# Interface substitutions in a minibinder against Litoreibacter acetolactate synthase

The binder covers a surface of Litoreibacter acetolactate synthase where β-strands, a helix and adjoining loops present aromatic side chains among charged ones. All structures are computed, and every statement about binding rests on a predicted assessment of the interface, not a measurement.

Target sequence: MRVCALALGIAVTGPALAEQAALRAVSAVKYLPSEVLFEPADADEAVRKTVRLRLVAAELADQTRYGFEAIEPDFLALCEGEGLRIVANFAPNAHEVVVSVSSAAVPFGDSVPNVVQYFDVFTIIDGTCVWGGL

Starting 84-residue binder: MKLKLKFGLVELLKDGKLIPVYTVTIEDENGNGTVVELDPKDPHNEDDFDKAGSSEEVREQVRKGLKKFRKRRKKKYGKKDPEQ

## Round 1: L9F/E11S

L9F/E11S is predicted to impair binding severely relative to the start. In the binder's first strand, L9 lies against target F68, F119, D120 and L134 and pairs its backbone with F119, while E11 forms a salt bridge with target R52. The variant cannot be placed reliably. Crowding by phenylalanine, loss of the charge pair, or both may be responsible.

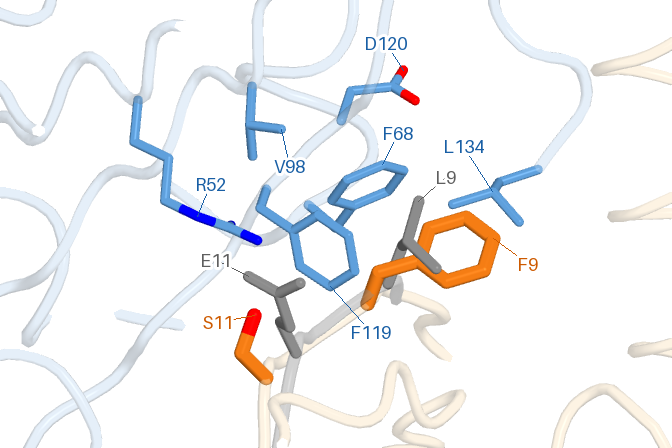
L9F/E11S near target R52, F68 and F119, with old side chains gray, new ones orange and target residues blue. Throughout, dashed lines are the polar contacts of just the one model drawn; the text follows the consensus of the predictions, so the two can differ.

## Round 2: L13F/P40V

L13F/P40V is predicted to improve binding and becomes the current lead. Like leucine, F13 rests on target G109, and binder loop position 40 only grazes target L134 before and after. These unchanged contacts neither explain the gain nor assign it to one substitution.

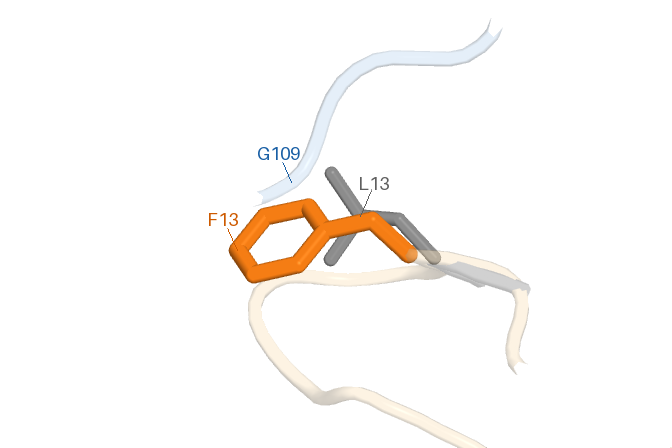
L13F beside target G109.

## Round 3: K74F

K74F is predicted to be beneficial and is carried forward. This residue in the binder's second helix keeps its contact with target W131 and adds G133, suggesting that a flat ring covers the patch better than lysine does. Nearby, binder R72 gains a salt bridge with target E69, while binder Y77 loses contact with target E72.

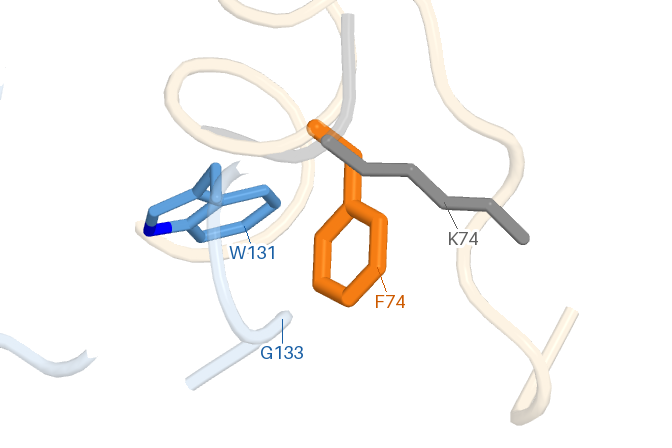
K74F beside target W131 and G133.

## Round 4: E11K/R73K

E11K/R73K gives a large predicted loss. K11 gives up the salt bridge with target R52, and binder L9 loses its backbone pairing. In the second helix, K73 keeps arginine's salt bridges with target E72 and D120, but not its contact with F68 or its hydrogen bond to the L134 backbone. Either substitution could account for the loss.

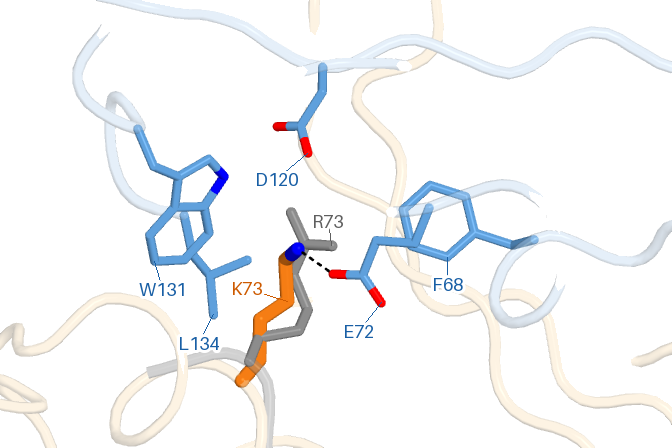
R73K among target F68, E72, D120, W131 and L134.

## Round 5: R73Y

R73Y alone is predicted to be strongly deleterious, and the modelled placement becomes uncertain. Tyrosine offers a ring for packing but no positive charge, so it probably cannot replace arginine between target E72 and D120.

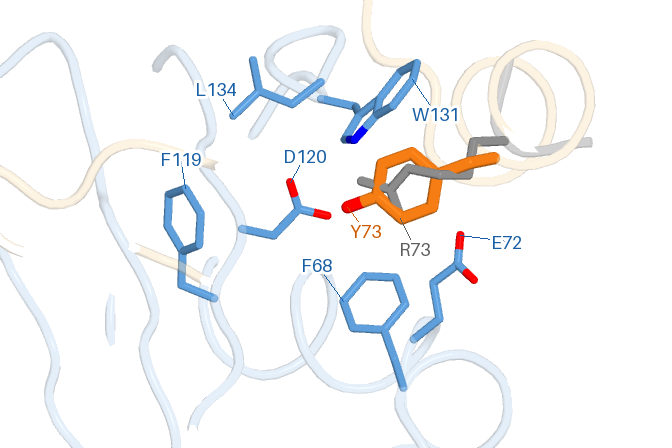
R73Y, laid onto the earlier design's pose, near target E72, D120 and W131.

## Round 6: R73N

The R73N variant is predicted to bind far more weakly. Of arginine's target partners, the short, neutral asparagine retains only F68. The binder shifts and its L9 loses the backbone bond to target F119, suggesting that R73 also helps hold the strand in place.

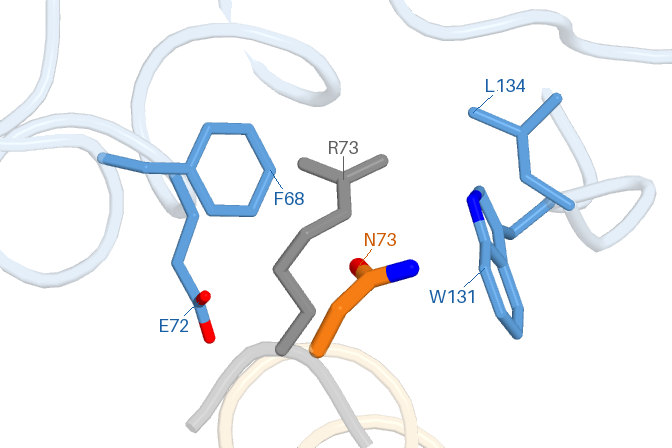
R73N, with the old binder laid onto the new pose, near target F68, E72 and W131.

## Round 7: F13R/F74R

F13R/F74R is predicted to be neutral and is not retained. R13 stays against target G109 and adds a hydrogen bond to its backbone, while R74 keeps target W131 but loses G133. Arginine's flat guanidinium group may stand in for a ring, or opposing effects may cancel.

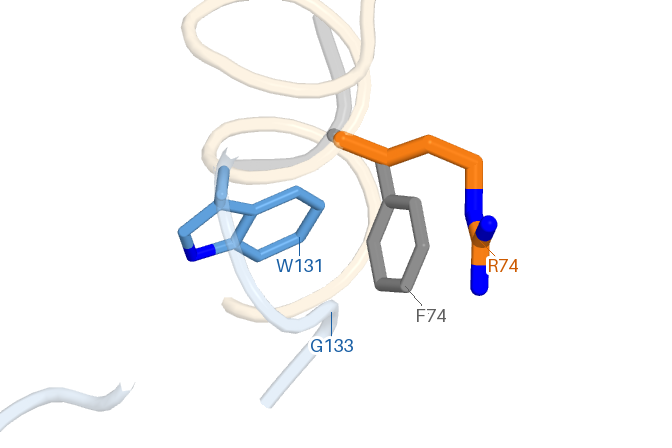
F74R beside target W131 and G133.

## Round 8: E11D

E11D is predicted to weaken binding. Aspartate preserves both the salt bridge with target R52 and the contact with F119, so no missing partner explains the result. Being one methylene shorter, it may reach them with poorer geometry.

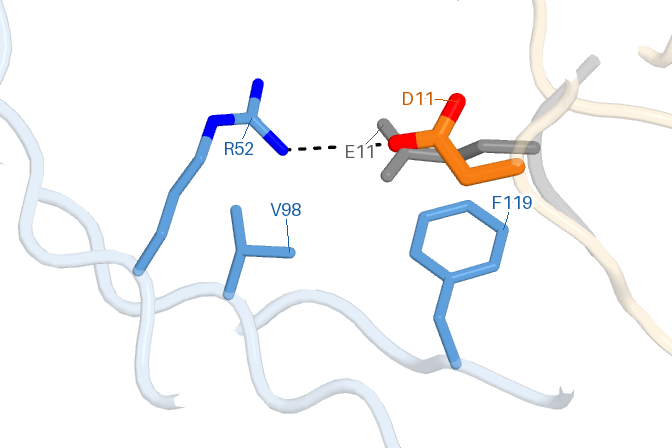
E11D near target R52, V98 and F119.

## Round 9: E11Q/Y77W

E11Q/Y77W leaves predicted binding about the same, and the current lead stands. Q11 replaces the salt bridge to target R52 with a hydrogen bond, while W77 extends from target W131 to L76 and F122. Together with round 8, this suggests that length may matter more than charge at binder position 11, although tryptophan could be masking a cost.

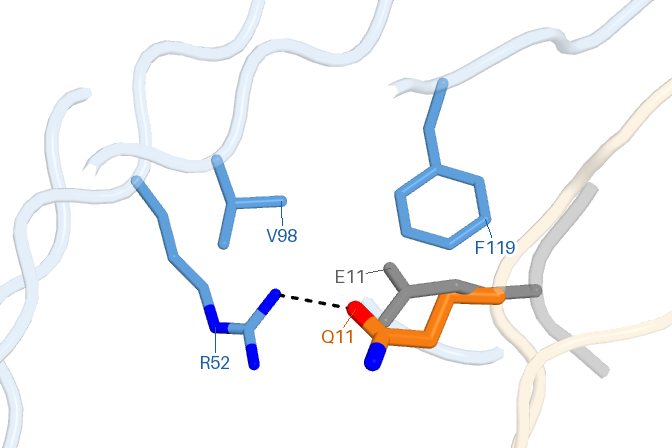
E11Q near target R52, V98 and F119.

## Round 10: E11S/R73V

A large loss is predicted for E11S/R73V, which yields no dependable model of the complex. Both new side chains are short and uncharged, so the likely cause is removal of the salt bridges to target R52, E72 and D120.

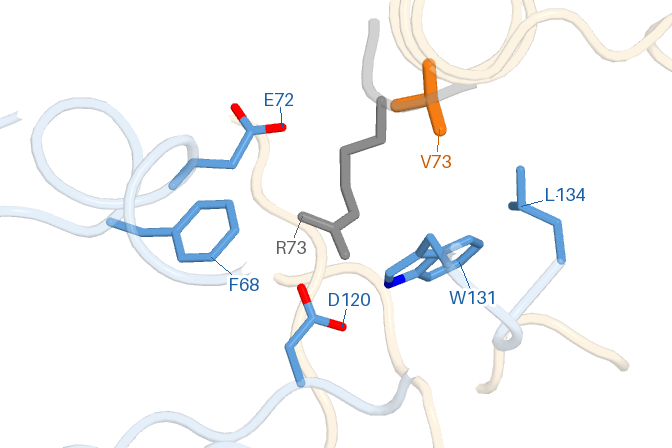
R73V near target F68, E72, D120 and W131.

## Round 11: V10Y/R73P

V10Y/R73P is predicted to impair binding greatly, leaving the binder's position unresolved. Tyrosine adds bulk where V10 meets target Y118. Proline removes the R73 salt bridges and may also distort the helix, but the two substitutions cannot be judged separately.

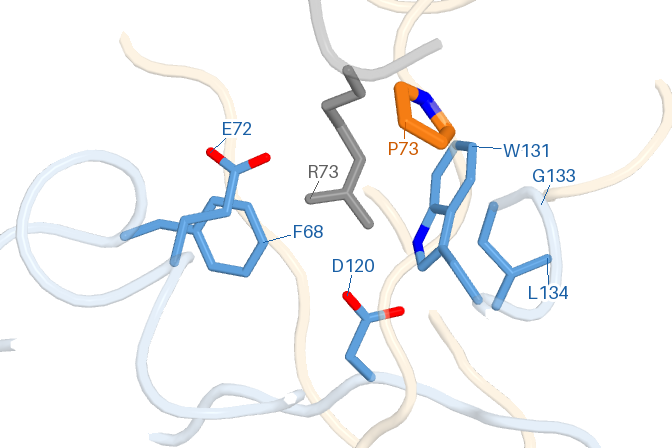
R73P, laid onto the earlier design's pose, near target E72, D120 and W131.

## Round 12: F69R

F69R is predicted to be deleterious. In the binder's second helix, F69 sits against target F68, whereas arginine only skims F68 and L134. Binder R72 also loses its salt bridge with target E69. The exposed target ring appears to prefer a nonpolar partner here.

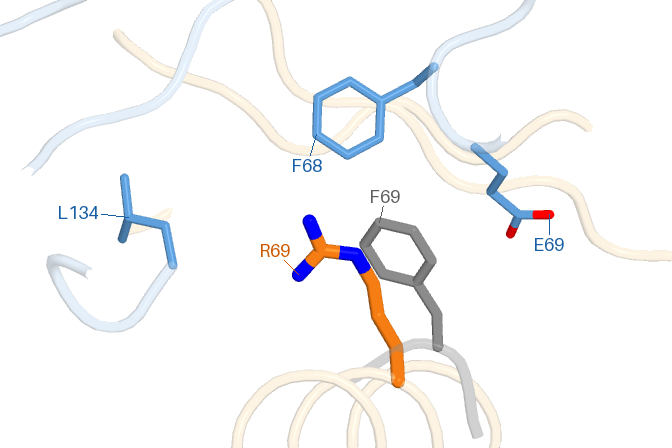
F69R near target F68, E69 and L134.

## Round 13: L9Y/R73Y

L9Y/R73Y is predicted to weaken binding sharply, and no reliable arrangement emerges. Tyrosine may be too large for leucine's place between target F68 and F119. However, R73Y alone already gives a large predicted loss, so this round says little about binder position 9.

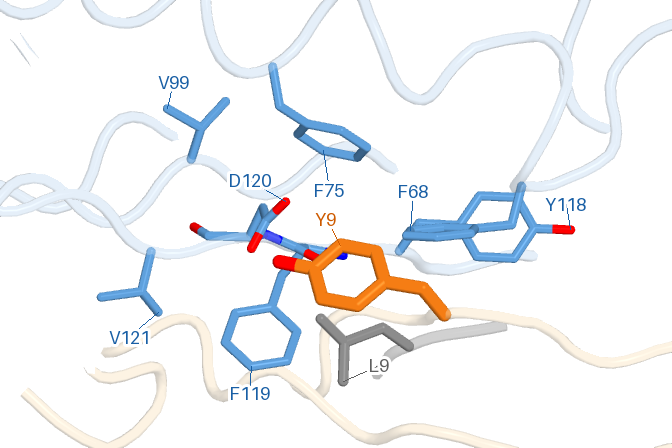
L9Y, laid onto the earlier design's pose, near target F68, F119 and D120.

## Round 14: V10K/P20R

V10K/P20R is predicted to strengthen binding and joins the current lead. K10 trades valine's contact with target Y118 for one with Q117 and a hydrogen bond to S111. In the second strand, R20 keeps proline's contact with target F119, adds V121 and forms a salt bridge with E96, despite approaching the like-charged R52.

Binder F13 also gains contact with target F108 and a backbone hydrogen bond with G109. The longer side chains plausibly help by reaching new polar partners, though neither is tested alone.

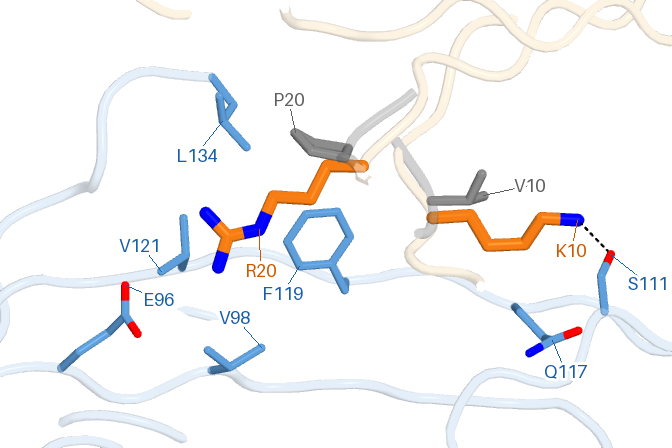
V10K/P20R among target E96, S111, Q117, F119 and V121.

## Round 15: K79L

K79L is predicted to be neutral and is not kept. This binder loop residue exchanges a hydrogen bond to the target W131 backbone for packing against the same residue, apparently an even trade.

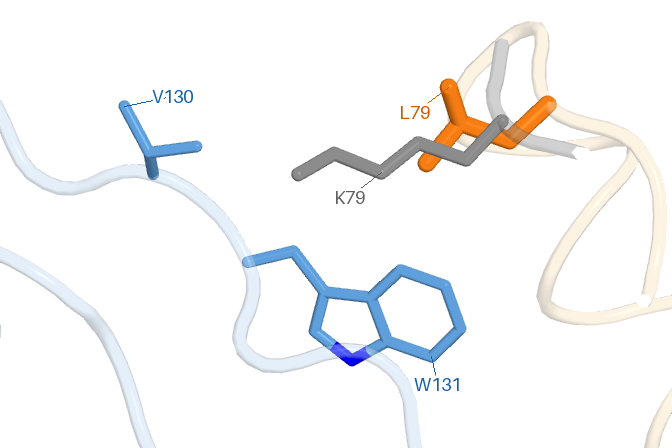
K79L beside target V130 and W131.

## Round 16: T25E/R72W

T25E/R72W is predicted to be highly deleterious, with no trustworthy placement of the binder. T25 has no steady target contact, whereas R72 lies against target E69 and pairs with target E72. Replacing that charge with a bulky ring is a plausible cause, but an effect of E25 on the binder's fold cannot be excluded.

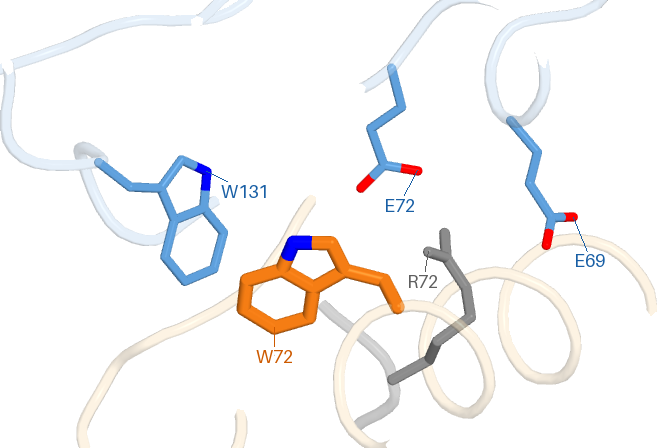
R72W, laid onto the earlier design's pose, near target E69, E72 and W131.

## Final design and target preferences

The best design is the round 14 variant, which carries V10K/L13F/P20R/P40V/K74F. It is predicted to bind far more tightly than the start, through a confidently modelled interface.

Final sequence: MKLKLKFGLKELFKDGKLIRVYTVTIEDENGNGTVVELDVKDPHNEDDFDKAGSSEEVREQVRKGLKKFRKRRFKKYGKKDPEQ

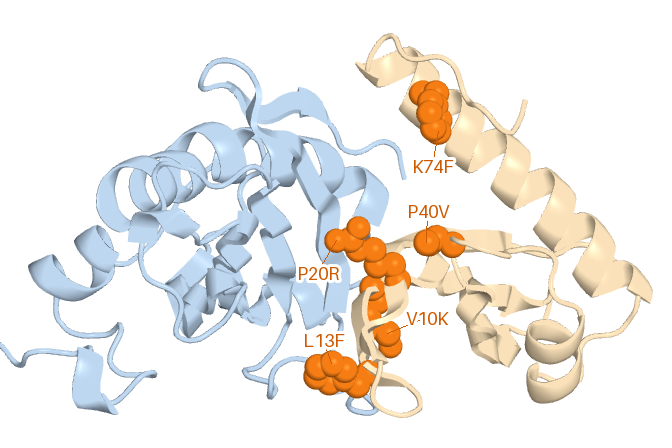
The final complex, with the target pale blue, the binder pale orange and side chains that differ from the start as orange spheres.

On the binder's helix, the predictions most clearly favor arginine at 73, which bridges target E72 and D120, contacts F68 and W131, and hydrogen-bonds to the L134 backbone. They also favor phenylalanine at 69 against target F68, a flat side chain at 74 against target W131, and probably arginine at 72.

On the binder's strands, the favored pattern is leucine at 9, backbone-paired with target F119, and glutamate or possibly glutamine at 11, reaching target R52. Binder K10 with R20, and F13 with loop residue V40, are supported as pairs. The predictions argue against replacing R73, shortening residue 11 or placing arginine at 69, and less certainly against bulky rings at 9 and 72.